The target is an Alba-like domain from Nitrososphaerota, annotated as a DNA/RNA-binding protein, and the binder is a nanobody of 115 residues. Every structure and outcome here is a computational prediction, and none comes from an assay.

Target sequence: MSYAMSALIQLTHSGEIIIKARGLSISRAVDVAEIVTKRLGNGAYDIKDIKIDTEKLGTGDEIRSVSTIDIVVAKK

Starting nanobody: QVQLVESGGALVQPGGSLRLSCAASGFIFRTAITRWYRQAPGKEREWVAGMVGEIIIISYEDSVKGRFTISRDDARNTVYLQMNSLKPEDTAVYYCNVKGKGEYWGQGTQVTVSS

Backbone model:
Amino acid sequence: MSYAMSALIQLTHSGEIIIKARGLSISRAVDVAEIVTKRLGNGAYDIKDIKIDTEKLGTGDEIRSVSTIDIVVAKK
Amino acid sequence: QVQLVESGGALVQPGGSLRLSCAASGFIFRTAITRWYRQAPGKEREWVAGMVGEIIIISYEDSVKGRFTISRDDARNTVYLQMNSLKPEDTAVYYCNVKGKGEYWGQGTQVTVSS
Repeated sequence: MSYAMSALIQLTHSGEIIIKARGLSISRAVDVAEIVTKRLGNGAYDIKDIKIDTEKLGTGDEIRSVSTIDIVVAKK
Repeated sequence: QVQLVESGGALVQPGGSLRLSCAASGFIFRTAITRWYRQAPGKEREWVAGMVGEIIIISYEDSVKGRFTISRDDARNTVYLQMNSLKPEDTAVYYCNVKGKGEYWGQGTQVTVSS
């Protein structure tokens, strides 16, 4: 809930936010986007875009792949 | 208890780039709302960009979207503002702001974009 409130504050201030997460935090990012658009925003905001990707972290023999998400939430 | 120090402000030509830093003493940005504000001479302080939480929630003022990027380095307790394609209207004192249980401001760093 506190991340959702912080997101809403930024969203009302700017009209648009980008919620970014990697790996295990992706489900929480989705939760925040849904709470803001479905529960807290009085129907004023929509999820405008969702981009998923893979990011490589590290170098050489230590390269790891991690899933990423960018969720754009903005005023209707 | 929390002290914020901005740095990186300079005089640059239009189209140039700068990276601003905001270093905190003894504070972990990952759990707080971090923002950049700017104030041009004779104008009110205006919000520029914001970032919050372990899930990175980012927002930008319309006139800086695509040109400015907020980021942070949790290991160094530092928040950055990368400013590209600078314009004369970006001239201002830039302030770092952190809000958690309390609200804290830095002293500001001057950015001047002039041909």

Numbering runs sequentially along each chain and follows no antibody scheme. The starting design sits with its CDR2 along an exposed target strand, where binder I56 and I58 form backbone hydrogen bonds with target K20 and I18. Binder I57 tucks against target A7, I17 and I19, while binder I55 rests on the helix carrying R28 and A29. The binder's V52 touches target S6, its E54 makes a salt bridge with R28, and its S59 hydrogen-bonds to Q10. From the framework, W47 leans on target H13 and S14, and K65 pairs with target E16.

Each round mutates the incumbent, the best design so far, and is judged against it.

Which way does predicted binding move with V52Y, I56A and I58L, all in CDR2? It improves, and this design becomes the incumbent. The larger Y52 keeps the contact with target S6 and also reaches Y3. Binder A56 and L58 preserve the strand pairing, which needs only their backbones, and Y60 now rests on target I18. The tyrosine's reach is a plausible source of the gain, but the three mutations share the credit.

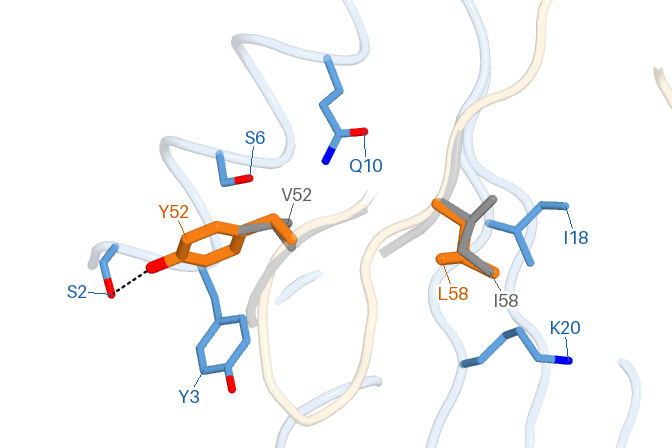
I58L and V52Y beside target Y3, S6, I18 and K20, with old side chains gray, new ones orange and target residues blue. These views use one predicted model apiece and draw its polar contacts as dashes; the text counts only contacts that most of the models share.

Do G50Y and G53I sacrifice predicted binding strength? Yes, a great deal of it. Both CDR2 glycines only graze the target. Y50 now presses on target Q10, while I53 finds no stable partner. Nearby, binder I57 loses its backbone hydrogen bond to Q10 and its contact with target Y3, which suggests that the added bulk disturbs the loop's seating.

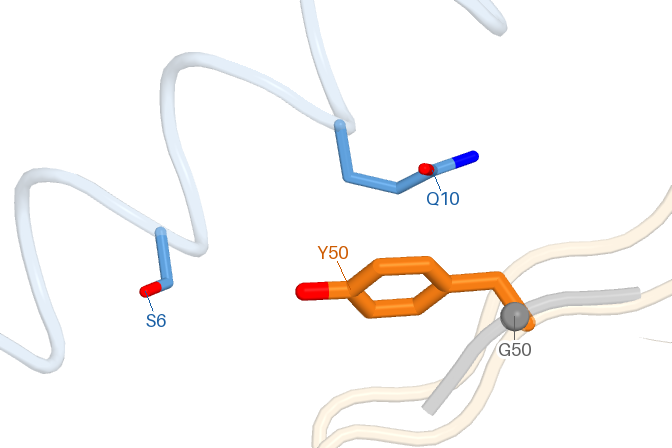
G50Y with target S6 and Q10.

What is the net effect of L58H and S59V? A large loss in predicted binding, with no reliable pose to inspect. Valine lacks the hydroxyl that S59 offers target Q10, and histidine puts a polar ring where leucine lay against target K20. Either could be responsible.

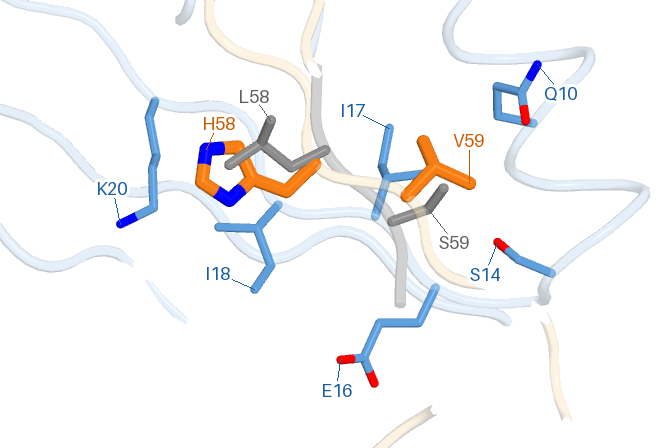
L58H and S59V near target Q10, I18 and K20.

How would G50K and L58R change the modelled interaction? They would weaken it sharply, leaving the nanobody's placement uncertain. Arginine at 58 would bring a positive charge next to target K20, and lysine would need room beside target Q10, so repulsion and crowding are both possible causes.

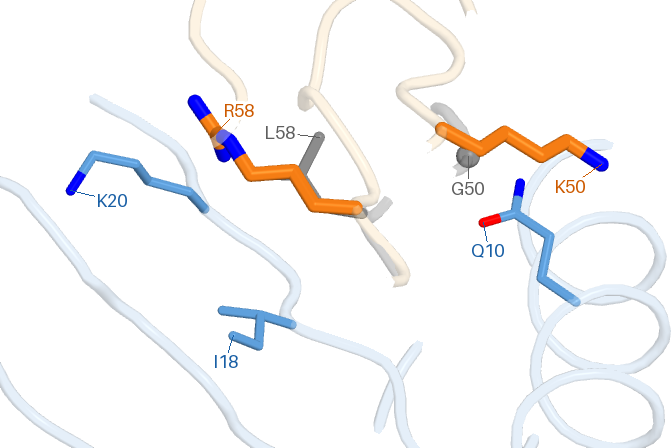
L58R and G50K near target Q10, I18 and K20.

In which direction do Y52L and L58I take computed binding? Steeply downward. L52 still touches target S6 but no longer reaches Y3, while I58 makes the same contacts as leucine. Binder I57 also loses its hydrogen bond to target Q10, and K65 its salt bridge with target E16. The missing ring looks the likelier cause, though it is not tested alone.

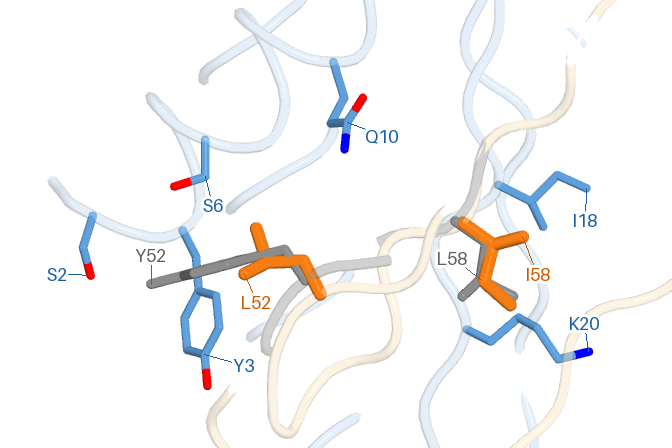
Y52L and L58I with target Y3, S6, I18 and K20.

Do G50H, Y52D and I55W cost predicted strength? Yes, they do. H50 hydrogen-bonds to target Q10, D52 does so to target S6, and W55 spreads further across the target to reach I19 and V32. Against that, the tyrosine's packing is gone, as is the bond from binder I57 to Q10. A longer list of contacts need not mean a better fit.

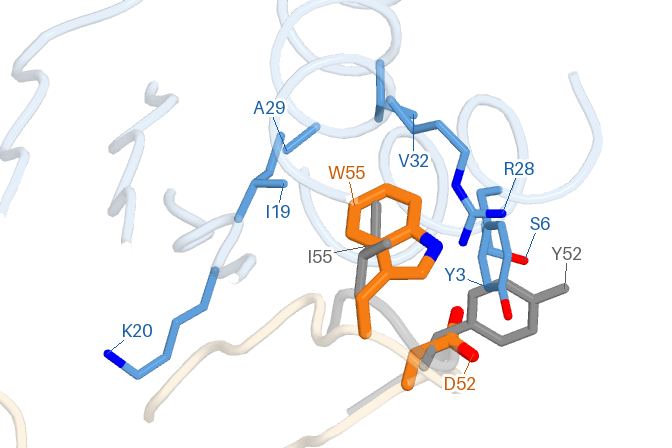
I55W and Y52D with target Y3, S6, I19, R28 and V32.

What do Y52F and G53S add up to? A heavy loss in expected binding, and no convincing pose. Phenylalanine keeps the ring that lay on target Y3 and S6, dropping only the hydroxyl. Serine may restrict a turn that relies on glycine's flexibility, but the two effects cannot be separated.

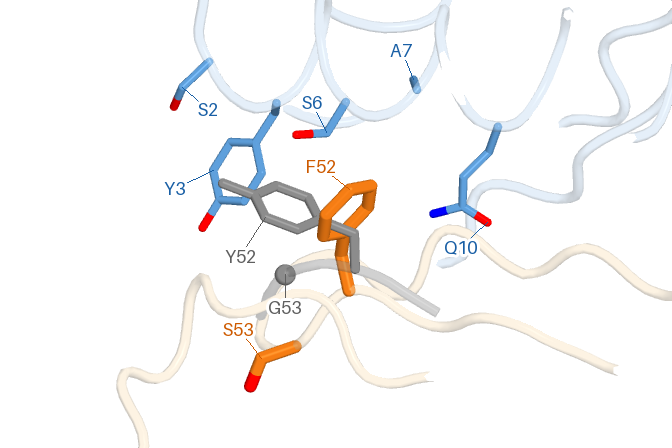
Y52F and G53S near target Y3, S6 and Q10.

How would A56M and I57L alter the predicted interaction? They would weaken it. M56 keeps the backbone bond to target K20 and adds nothing. L57 touches more of the target, picking up S6 and I19, but lacks the backbone bond to Q10. Isoleucine branches close to the backbone and favors strands, so it may hold this segment in better shape.

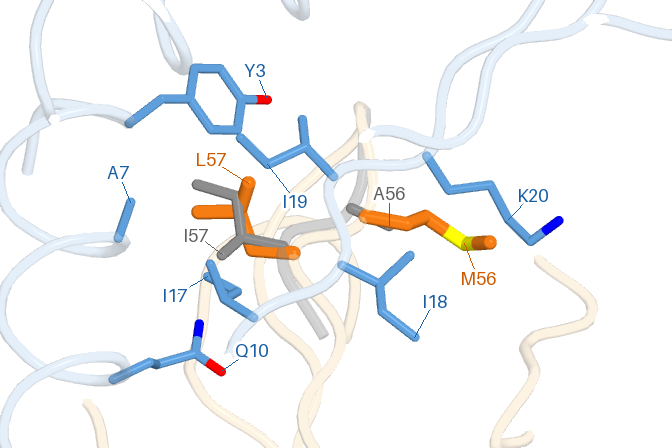
I57L and A56M with target Y3, A7, Q10, I19 and K20.

Where does predicted binding go with I28T and T34S in CDR1? It goes up, and both mutations enter the incumbent. Neither position touches the target consistently before or after, so contacts do not explain the gain. These smaller side chains may act through the nanobody's own structure.

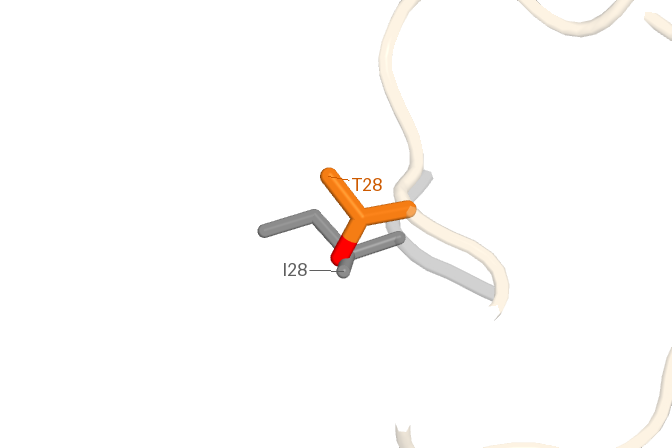
I28T, with no target residue near enough to draw.

Is computed strength sacrificed with G53S, A56P and I57F? Yes, severely, and no trustworthy pose emerges. Proline has no backbone NH to donate and fits poorly in a paired strand, a likely problem opposite target K20. Phenylalanine may also overfill the space that I57 occupies among target A7, I17 and I19.

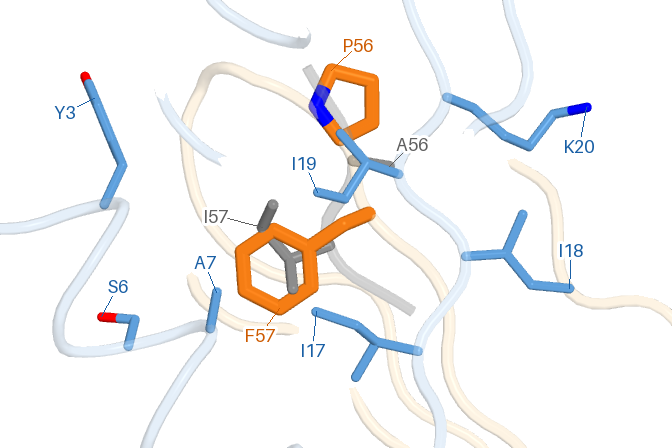
I57F and A56P near target A7, I17, I19 and K20.

What is the net result of Y52N and I57Y? Predicted binding falls a long way, with the pose unresolved. In the incumbent, Y52 rests on target M1, Y3 and S6 and hydrogen-bonds to the M1 backbone. Asparagine is probably too short to do all that, while tyrosine at 57 brings a bulky ring into a largely aliphatic patch.

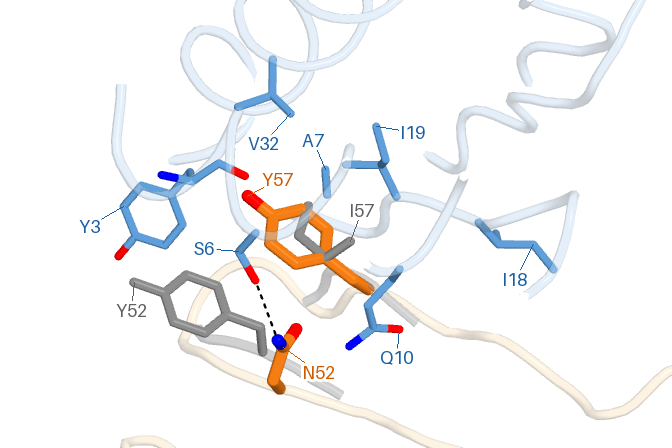
I57Y and Y52N near target Y3, S6, A7 and I19.

How would R35V in CDR1 and S59H affect the modelled interaction? They would weaken it. Position 35 only skims the target with either side chain, but H59 gives up serine's hydrogen bond to target Q10 and merely brushes S14, E16 and I18. The nanobody shifts, so that its W47 takes over the bond to Q10 while its Y52 slips off target S6.

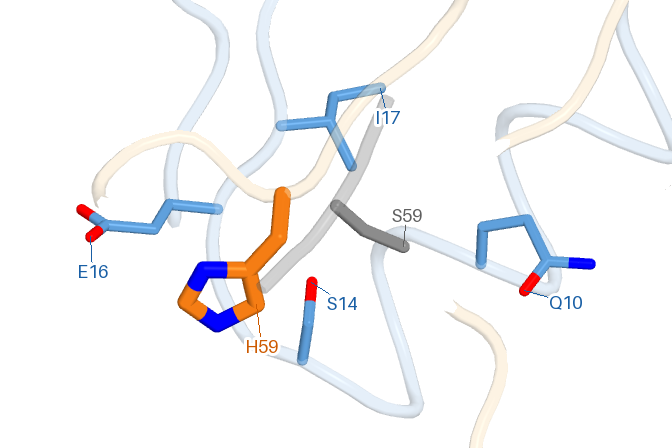
S59H with target Q10, S14, E16 and I17.

Which way do G50D and S59R push expected binding? Far down. D50 hardly engages target Q10, and R59 lies against Q10 and I17 without serine's hydrogen bond. Binder W47 comes off target S14, and I55 off target A21 and S25. Every replacement of S59 has come in a losing design, which hints that a small hydroxyl suits this spot.

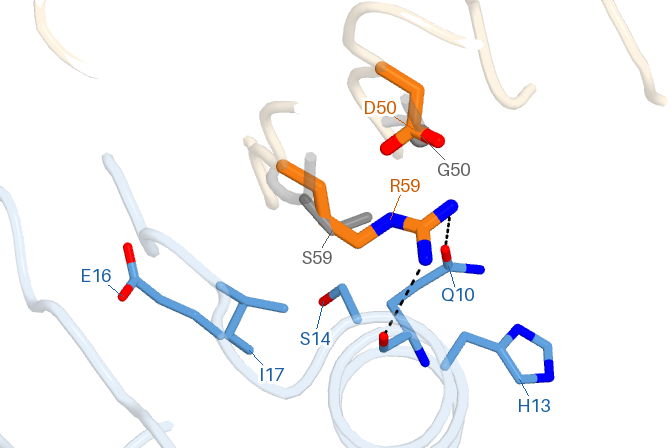
S59R and G50D with target Q10, S14 and I17.

Do M51L and A56D give up predicted strength? Yes, by a wide margin, and the pose cannot be trusted. M51 has little contact with the target to lose. Aspartate might seem a good partner for target K20, but the link at 56 runs through the backbone, and aspartate's poor fit in strands may undermine it.

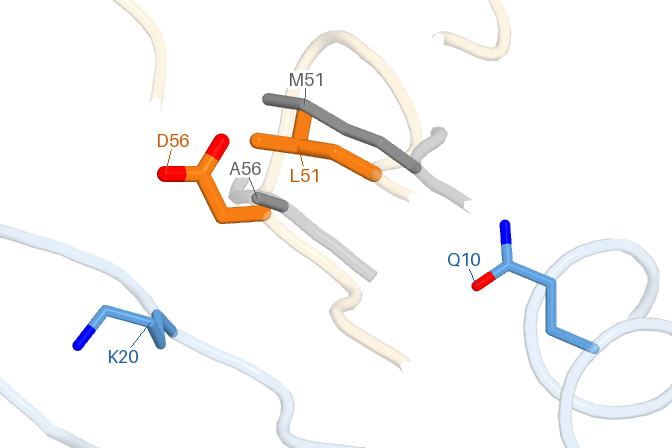
A56D and M51L near target Q10 and K20.

What is the overall effect of G50S and I55E? A net loss in computed binding. S50, like glycine, only grazes target Q10. E55 keeps target A21 and finds a hydrogen bond to the R22 backbone, but abandons isoleucine's contacts with Y3, S25, R28 and A29. Despite the nearby arginines, this patch seems to favor nonpolar packing.

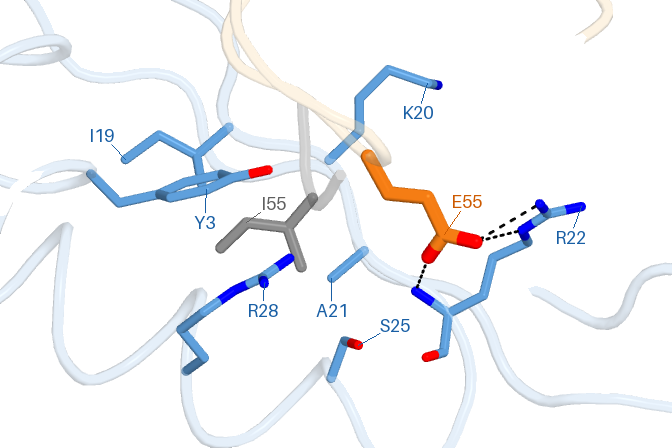
I55E with target Y3, A21, R22, S25 and R28.

How would G50S, Y52R and L58F change the predicted interaction? They would weaken it greatly, with no dependable pose. Arginine replaces the ring lying on target Y3 and S6 with a flexible, charged chain, and phenylalanine adds bulk beside target K20. The blame cannot be divided among the three.

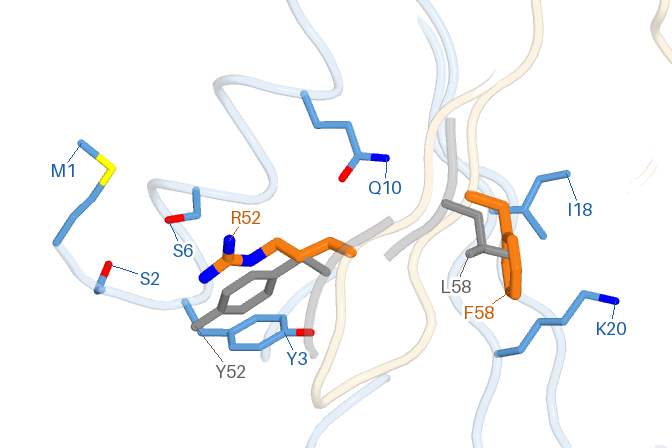
L58F and Y52R near target Y3, S6, I18 and K20.

In which direction does modelled binding move with I33V, Y52G and L58M? It deteriorates badly, and the nanobody finds no settled position. Valine trims a CDR1 side chain that touches target M1 and I9, and methionine is a more flexible neighbor for target K20. Glycine removes the side chain at 52 altogether, the most drastic change and an obvious suspect.

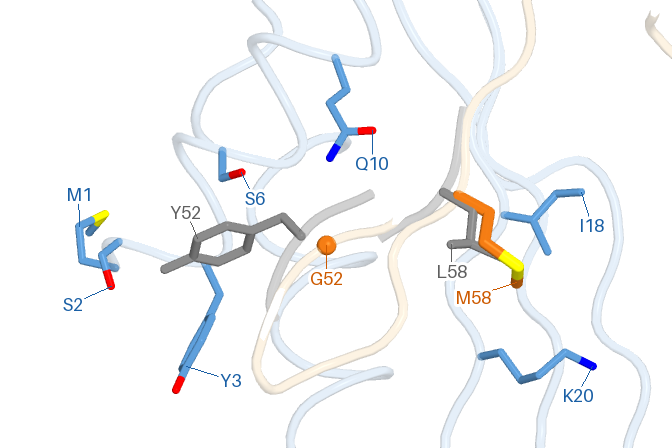
L58M and Y52G near target M1, Y3, S6 and K20.

Do A32G and I33D in CDR1 sacrifice predicted strength? No, it improves, and both join the incumbent. Position 32 stays clear of the target, and D33 drops isoleucine's contacts with target M1 and I9. Binder Y52 leaves target Y3 and S6 to pack against Q10 and hydrogen-bond to it. Binder I57 also closes on Q10, while W47 leaves target S14. The benefit may therefore be indirect, with CDR1 letting CDR2 settle differently.

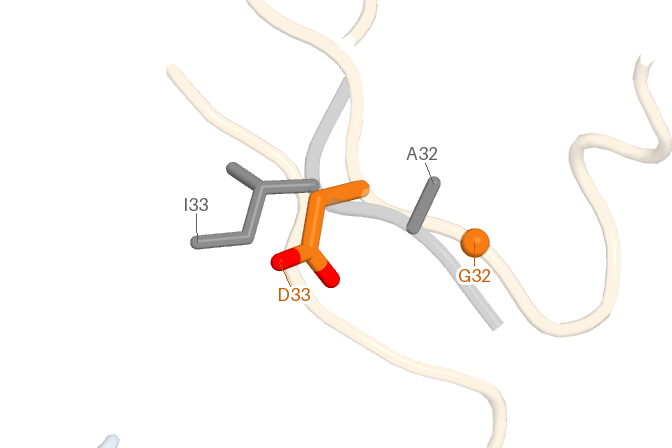
I33D and A32G, with the old binder laid onto the new pose and no target residue near enough to draw.

What is the net effect of Y52P and I55L? A large predicted loss, without a credible pose. Proline cannot supply tyrosine's hydrogen bond to target Q10 and may distort the loop. Leucine changes the shape resting on target Y3 and R28, though its own effect is unknown.

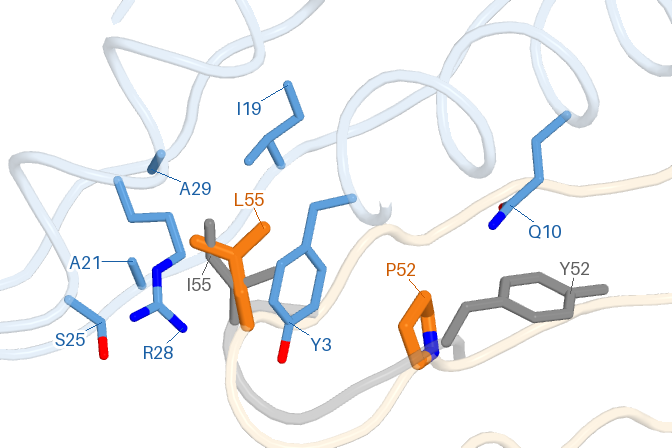
I55L and Y52P near target Y3, Q10 and R28.

The best design overall comes from round 18 and carries I28T, A32G, I33D, T34S, V52Y, I56A and I58L. It is predicted to bind far better than the start, with moderate confidence in the modelled interface.

Final nanobody: QVQLVESGGALVQPGGSLRLSCAASGFTFRTGDSRWYRQAPGKEREWVAGMYGEIAILSYEDSVKGRFTISRDDARNTVYLQMNSLKPEDTAVYYCNVKGKGEYWGQGTQVTVSS

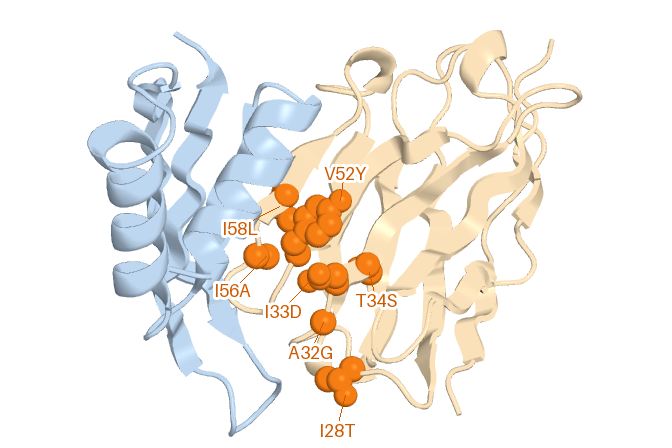
The final complex, with the target pale blue, the binder pale orange and side chains that differ from the start as orange spheres.

So what does this target want? The predictions favor a CDR2 that pairs with its exposed strand, through backbone bonds from binder 56 to target K20 and from binder 58 to target I18. Alanine suffices at 56, and leucine at 58 covers both target side chains. They favor isoleucine at 57, against target A7, I17 and I19, and at 55, against target Y3 and R28. Target Q10 is the polar focus, met by the hydroxyls of binder Y52 and S59, and every design that gives up that tyrosine fares worse. Binder E54 and K65 add hydrogen bonds at either end, to target Y3 and S14.

In CDR1, the predictions favor the smaller or more polar set T28, G32, D33 and S34, none of which holds the target directly. They disfavor replacing the binder's glycines at 50 and 53, putting proline or aspartate at 56, aromatic rings at 57 or 58, charge at 55 or 58, and bulk at 59. Because the mutations always come in groups, these preferences are inferences from combinations.